The target is thioredoxin from a Betaproteobacteria bacterium.

Target sequence: MLIRCPHCKIKNRIPEDRLDEALQCGRCHQTIFEGAVVDLSESEWADIANHSNRLMVIDFWAEWCGPCKTMAPQFEIVASQLPAIRFAKINTDLAPNLSSTLAIRSIPTLLLWKNGRELDRRAGAMPASALRAWLERHGSDRS

Starting minibinder sequence: MSKLDIAFEKFLKDLEKKGISKKIIEKFKKAYEEYKKTGDKYYFIRQMAKIFDEMGEKDEEQLQIFLESKEFMEFMEELMKAN

Predicted starting complex, target first:
């Protein structure tokens, strides 16, 4: 699959069976999924959902959504603090089929995903402290 | 001056207007100057996160107001567009 580096924006080809490894960008050598927020397309999400077992939180957003824009910088802050959790964002205007399939009825919505299934979700903007607490509660579950 | 520089200055002025100490403001300035030298955006974000933690230890409710501010949002939008 092709994943855009959150640091330098170059696309990286990643084999599906290596999605769960510690991946570095081929150009800038920075980690792709650790400490940063990866912008995913609908098809890239489908590949991750089918082939990755890593804990991931996804911010569903859109350009017209004021509360989404207020939360976005806080999502970046928390990503930098919790590098063991993968952070992604999906623009719902560019992913209409996915929004319908996952029943995203309002934005922002934060979706927590692991092992091909949804673990939890939170509708509405969430302050950084609450987001961090929510994620740490799930990240400590080593089932 | 770049759009990012202008947005950063507006963010700092908002902190000053809201009574944030000079010491905290200088920490933001130092971190931003390091970012300008290195281009390391996510290191800068981590440095900001540490400064926000320090502010929140004194007044968590006030910190949340800054994190939701238009000035911080606009600065972060410009930061994420850079490079």
């Amino acid at each position: 699959m092709l994943i855009r580096c959150p640091h330098c924006k170059i696309k990286n080809r990643i084999p599906e069976d290596r999605l769960d490894e510690a991946l570095q960008c081929g150009r800038c050598h920075q980690t792709i999924f650790e400490g940063a927020v990866v912008d995913l397309s609908e098809s890239e999400w489908a590949d991750i959902a089918n082939h990755s077992n890593r804990l991931m939180v996804i911010d569903f957003w859109a350009e017209w959504c004021g509360p989404c824009k207020t939360m976005a910088p806080q999502f970046e802050i928390v990503a930098s603090q919790l590098p063991a959790i993968r952070f992604a964002k999906i623009n719902t205007d560019l992913a209409p089929n996915l929004s319908s399939t996952l029943a995203i009825r309002s934005i922002p919505t934060l979706l927590l995903w692991k092992n091909g299934r949804e673990l939890d979700r939170r509708a509405g903007a969430m302050p950084a402290s609450a987001l961090r607490a929510w994620l740490e509660r799930h990240g400590s579950d080593r089932s | 001056m770049s759009k990012l520089d202008i947005a950063f200055e507006k963010f700092l002025k908002d902190l000053e207007k809201k009574g944030i100490s000079k010491k905290i403001i200088e920490k933001f300035k130092k971190a931003y100057e390091e970012y300008k030298k290195t281009g390391d955006k996510y290191y800068f974000i981590r440095q900001m996160a540490k400064i926000f933690d320090e502010m929140g230890e004194k007044d968590e409710e006030q910190l949340q107001i800054f994190l939701e501010s238009k000035e911080f949002m606009e600065f972060m939008e410009e930061l994420m567009k850079a490079n």

Every structure and every change in binding described here is a computational prediction, and none has been confirmed by measurement.

## Trial 1: p.Leu67Ala

Leu67, in binder helix 4, rests against target Gln74. Bearing p.Leu67Ala, the binder is predicted to bind much less strongly, so the starting sequence remains the working design. The variant has no reliable modeled placement on the target. Alanine's lone methyl group may leave empty a space that leucine fills.

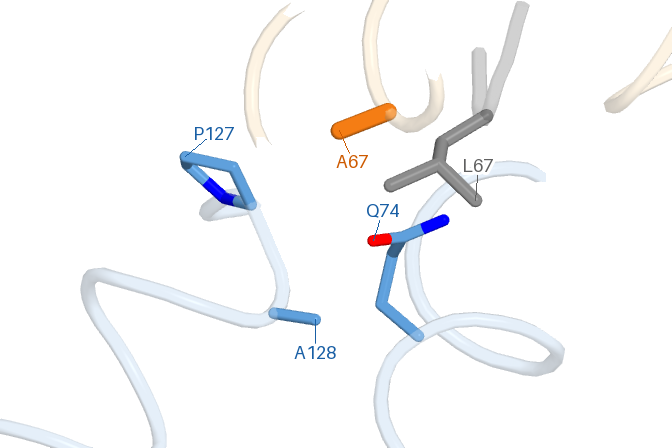
The p.Leu67Ala site, with the old side chain in gray, the new one in orange, and target Gln74, Pro127 and Ala128 in blue. These views use one predicted model apiece and draw its polar contacts as dashes; the text goes by what most predictions agree on, which may be fewer bonds.

## Trial 2: p.Ile20Val

Ile20 lies in a binder loop and makes no lasting contact with the target. Applied to the working design, p.Ile20Val is predicted to favor binding, and it is kept. Valine, one carbon smaller, makes no lasting contact either, so the interface does not explain the gain.

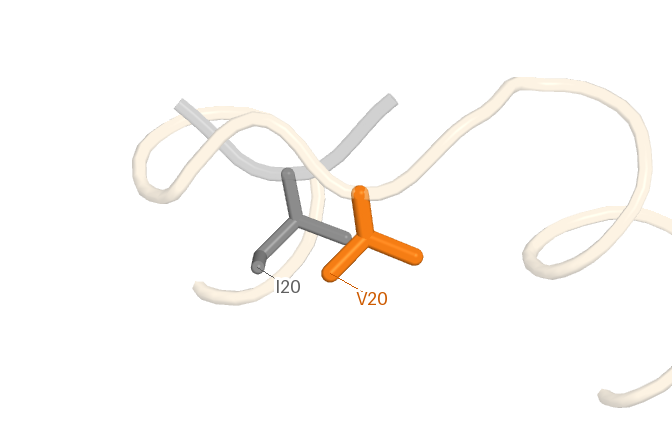
The p.Ile20Val site, with no target residue near enough to draw.

## Trial 3: p.Asp53Thr

Asp53, in binder helix 3, forms a hydrogen bond with target Gln81 and a salt bridge with Arg132. Modeling suggests that p.Asp53Thr greatly loosens binding, and it is dropped. How this variant docks is uncertain. Threonine has no charge to pair with arginine, and its branching near the backbone suits helices poorly; either could contribute.

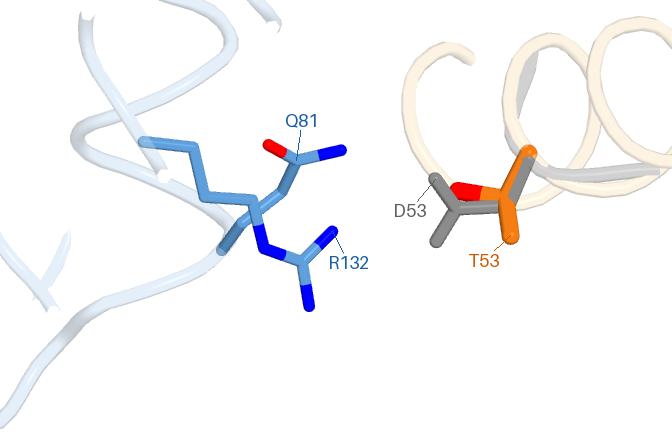
The p.Asp53Thr variant laid onto the earlier design's pose, beside target Gln81 and Arg132.

## Trial 4: p.Gln64Asp

Gln64, in binder helix 4, hydrogen-bonds to target Gln74 and touches Pro127. With p.Gln64Asp, the binder is expected to bind less strongly, so glutamine stays. Asp64 still touches Pro127 but bonds to target Ser129, which binder Glu60 now also meets. Binder Glu68 loses target Thr70, and binder Met80 loses target Glu76. These losses, with the missing Gln74 bond, may outweigh the gains.

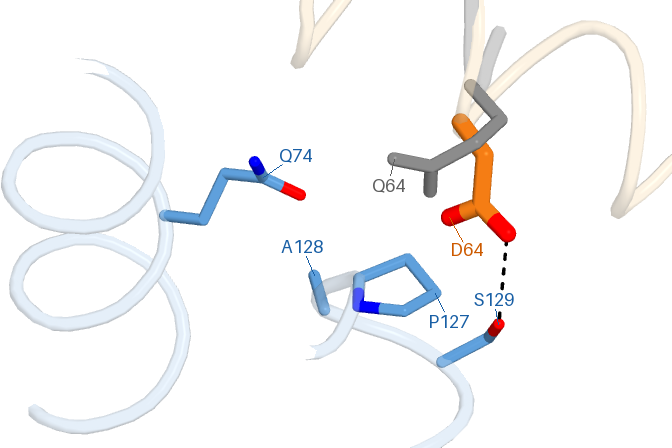
The p.Gln64Asp site with target Gln74, Pro127, Ala128 and Ser129.

## Trial 5: p.Glu68Met

Glu68, in binder helix 4, touches target Thr70. In the working design, p.Glu68Met is computed to favor binding, and it joins p.Ile20Val. Met68 reaches target Thr70, Gln74, Met126 and Pro127; a flexible, uncharged chain probably suits this partly hydrophobic patch better than a carboxylate.

Nearby, binder Gln64 switches its hydrogen bond from target Gln74 to Ser129, and binder Leu67 trades packing against Gln74 for a backbone hydrogen bond. Binder Ile45 also gains contact with target Glu76.

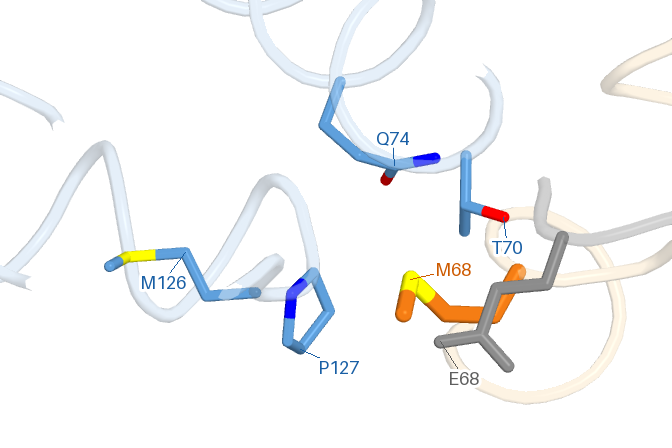
The p.Glu68Met site with target Thr70, Gln74, Met126 and Pro127.

## Trial 6: p.Phe72Met

Phe72, in binder helix 5, lies against target Pro73 and Ile77. The modeled complex suggests that p.Phe72Met loosens binding, and it is set aside. Methionine keeps only Ile77, so the broad aromatic ring seems better shaped to cover both residues.

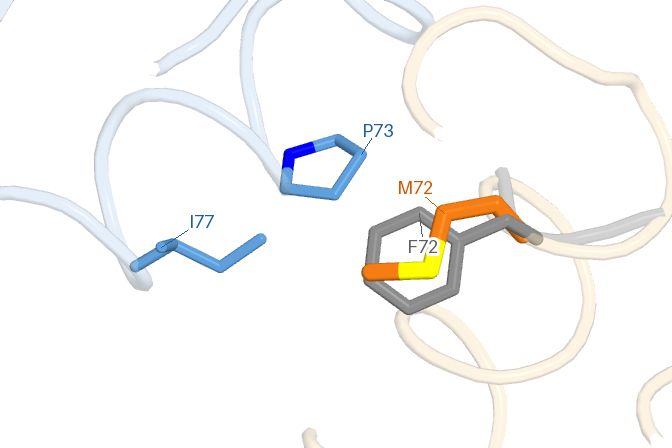
The p.Phe72Met site with target Pro73 and Ile77.

## Trial 7: p.Ile45Asn

Ile45, in binder helix 3, contacts target Glu76 and Ile77. Carrying p.Ile45Asn, the binder is predicted to bind far less strongly, so isoleucine stays. No dependable bound arrangement emerges. A polar amide is probably a poor partner for the hydrocarbon side chain of Ile77.

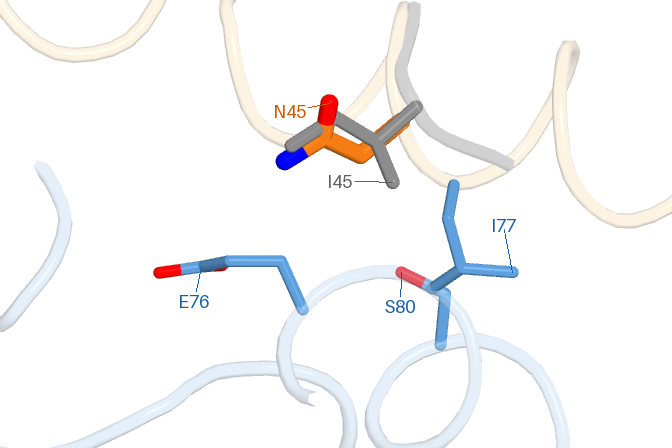
The p.Ile45Asn site with target Glu76, Ile77 and Ser80.

## Trial 8: p.Gln64Asp

With Met68 in place, binder Gln64 touches target Pro127 and hydrogen-bonds to Ser129. Applied to this working design, p.Gln64Asp is predicted to favor binding, and it is carried forward. Aspartate preserves both interactions, and binder Glu60 gains contact with Ser129.

Only p.Glu68Met separates this variant from that of trial 4. Position 64 now has no Gln74 bond to give up, which may explain the reversal. A mutation's effect can depend on its neighbors.

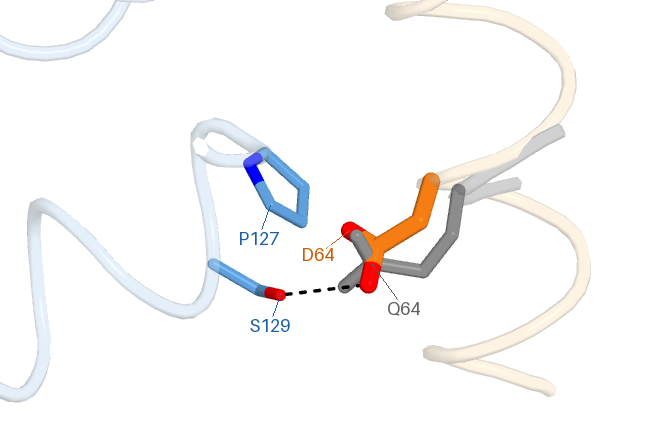
The p.Gln64Asp site with target Pro127 and Ser129.

## Trial 9: p.Ala49Gly

Ala49, in binder helix 3, sits against target Ile77. The model indicates that p.Ala49Gly loosens binding, and it is discarded. Glycine makes a backbone hydrogen bond to target Gln81 but loses Ile77, while binder Met73 loses target Thr70. Removing the methyl group likely costs both packing and helix stability.

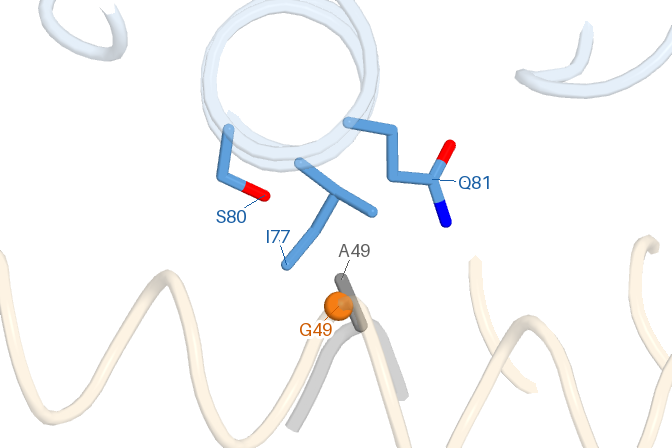
The p.Ala49Gly site with target Ile77, Ser80 and Gln81.

## Trial 10: p.Phe52Ile

Phe52, in binder helix 3, also leans on target Ile77. Bearing p.Phe52Ile, the binder is expected to bind less strongly, so phenylalanine stays. Isoleucine still reaches Ile77, but binder Arg46 loses its contact with target Ser80. The smaller, branched side chain may seat the helix differently.

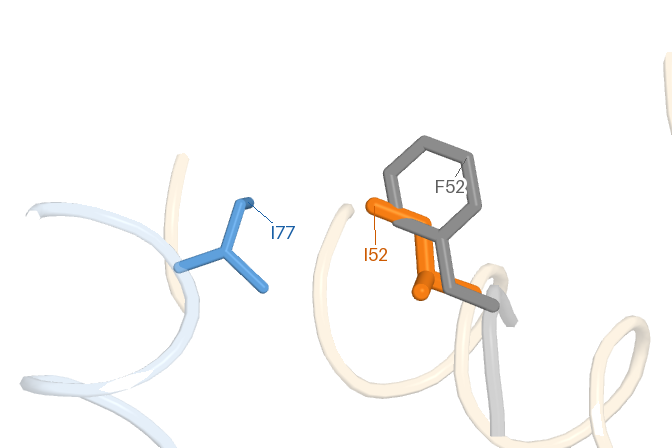
The p.Phe52Ile site with target Ile77.

## Trial 11: p.Met80His

Met80, in binder helix 5, touches target Glu76. Applied to the working design, p.Met80His strongly disfavors predicted binding and is rejected. His80 hydrogen-bonds to Glu76, binder Asp53 gains packing against target Gln81, and binder Asp64 bonds to the backbone of target Ala128 and Ser129.

However, binder Tyr42 loses its own Glu76 bond and its contacts with target Pro6 and Ala36. Histidine may compete for Glu76 and dislodge a more valuable partner.

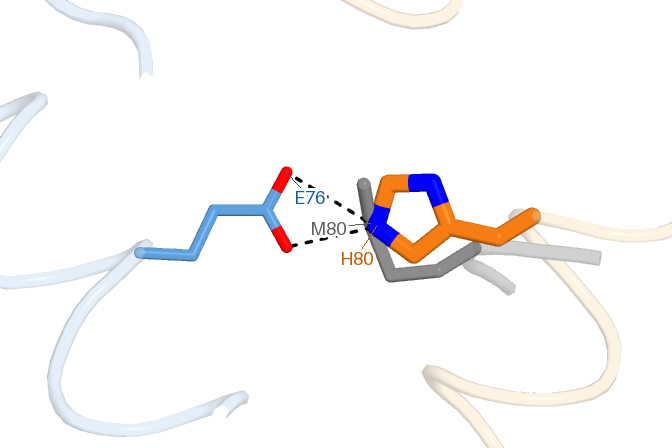
The p.Met80His site with target Glu76.

## Trial 12: p.Tyr42Gln

Tyr42, in binder helix 3, contacts target Pro6, His7, Ala36 and Glu76, and hydrogen-bonds to the last. The modeled complex suggests that p.Tyr42Gln loosens binding, so tyrosine stays. Glutamine retains only His7, and binder Arg46 loses target Ser80. An amide apparently cannot replace a wide ring tipped with a hydroxyl.

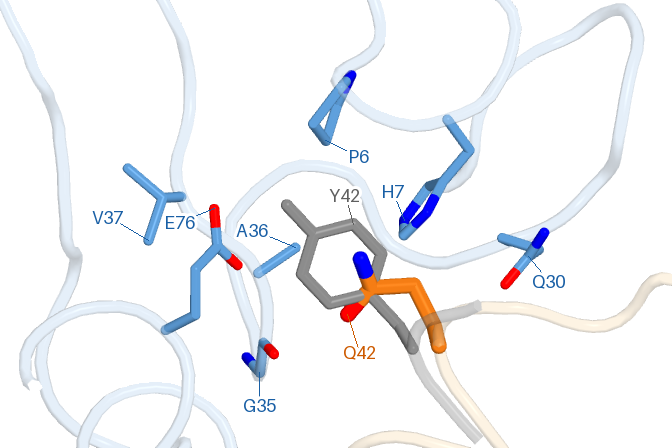
The p.Tyr42Gln site with target residues including Pro6, His7, Ala36 and Glu76.

## Trial 13: p.Leu67Ala

Binder Leu67 now meets target Gln74 through a backbone hydrogen bond. With p.Leu67Ala, the binder is again predicted to bind much less strongly, and leucine is retained. The bond survives, so the contacts do not explain the drop. As in trial 1, leucine's bulk may fill space, perhaps supporting the binder's own fold.

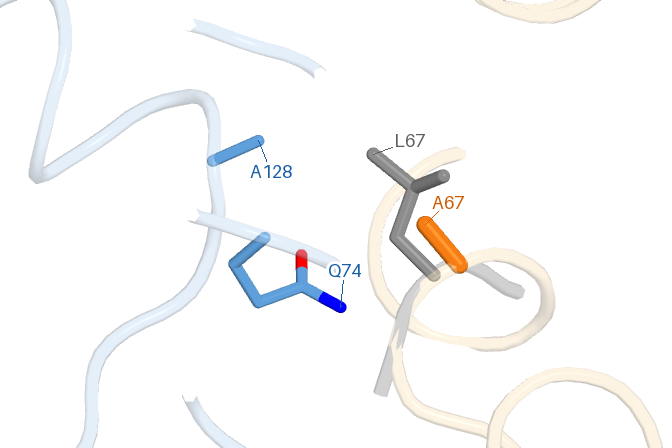
The p.Leu67Ala site with target Gln74 and Ala128.

## Trial 14: p.Ile45Lys

Binder Ile45 now rests on target Ile77 alone. In the working design, p.Ile45Lys is computed to disfavor binding heavily, and it is dropped. Lysine leaves Ile77 for a salt bridge with target Glu76. Binder Ala49 gains target Ser80 and binder Asp64 bonds to the target's Ser129 backbone, but binder Tyr42 loses target Pro6 and all contact with Glu76. As with asparagine, lost hydrophobic packing is a likely cause, here perhaps compounded by disturbing Tyr42.

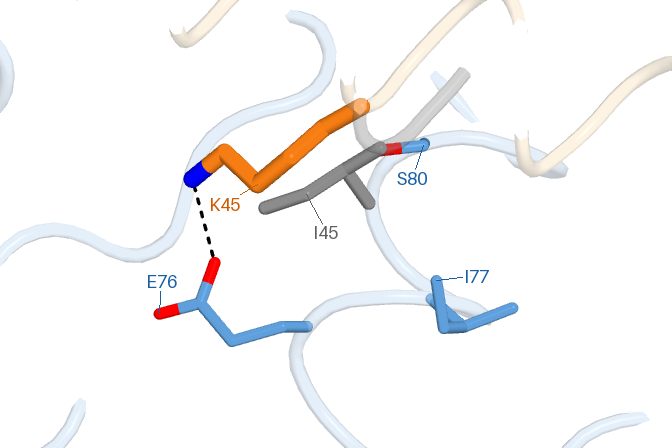
The p.Ile45Lys site with target Glu76, Ile77 and Ser80.

## Trial 15: p.Asp14Asn

Asp14, in binder helix 1, has no persistent target contact. Modeling suggests that p.Asp14Asn leaves binding about the same, and the working design stands. Asparagine does not engage the target either, so this charge probably matters little.

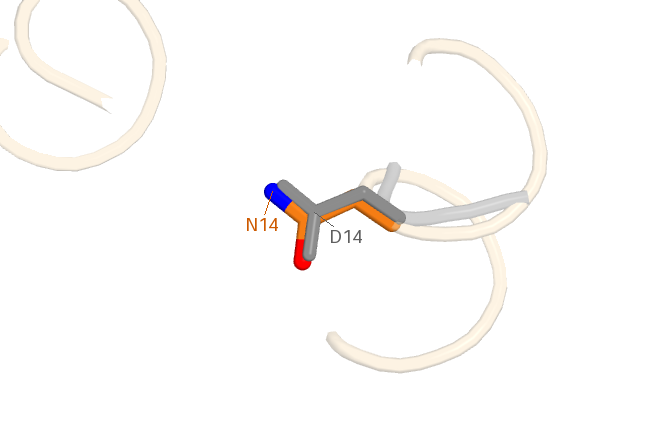
The p.Asp14Asn site, with no target residue near enough to draw.

## Trial 16: p.Ala49Gln

Binder Ala49 touches target Ile77. Bearing p.Ala49Gln, the binder is predicted to bind far less strongly, so alanine stays. Glutamine contacts target Ser80 and Gln81 instead of Ile77. Binder Arg46 loses Ser80, while binder Tyr42 gains a hydrogen bond to the backbone of target Val37. Together with glycine's result, this suggests a space sized for a methyl group.

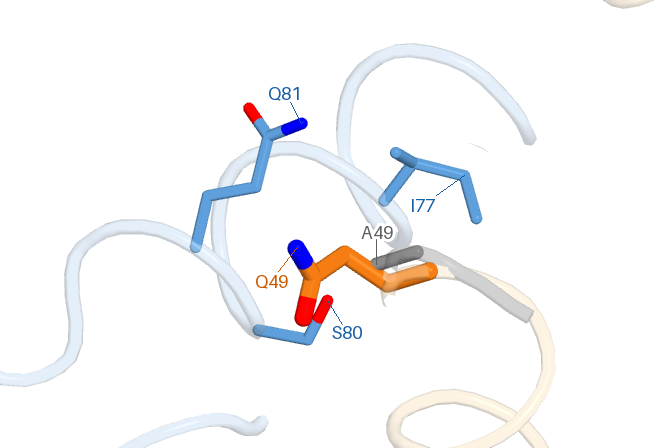
The p.Ala49Gln site with target Ile77, Ser80 and Gln81.

## The final design and the target's preferences

The best design combines p.Ile20Val, p.Glu68Met and p.Gln64Asp, and is predicted to bind far better than the start, with a confidently modeled interface.

Final sequence: MSKLDIAFEKFLKDLEKKGVSKKIIEKFKKAYEEYKKTGDKYYFIRQMAKIFDEMGEKDEEQLDIFLMSKEFMEFMEELMKAN

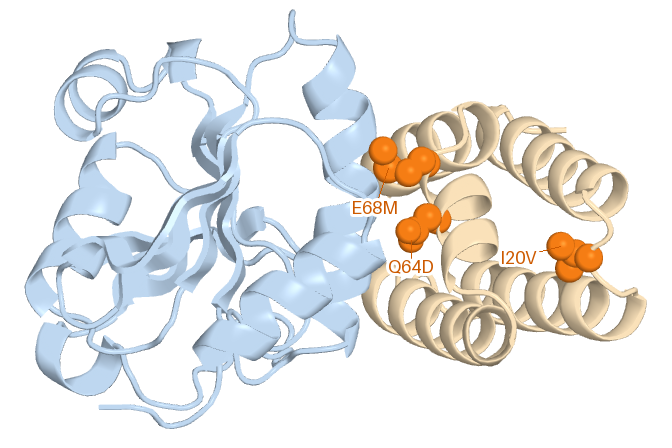
The final complex, with the target pale blue, the binder pale orange and the changed side chains as orange spheres.

The predictions favor hydrophobic cover over target Pro73 and Ile77. On the binder, that means aromatic rings at 52 and 72, isoleucine at 45 and a small alanine at 49. They also favor tyrosine at 42, linking target Glu76 with Pro6, His7 and Ala36, and methionine over histidine at 80. In helix 4, they favor bulky leucine at 67, methionine at 68 facing target Met126 and Pro127, and, once Met68 is present, aspartate at 64. Aspartate is preferred to threonine at 53, near target Gln81. Binder Arg46, Glu60, Met73 and Met76 also contact the target but are untested.

The predictions disfavor polar replacements facing Ile77, shrinking the large interface side chains, and new bonds to Glu76 that come at Tyr42's expense.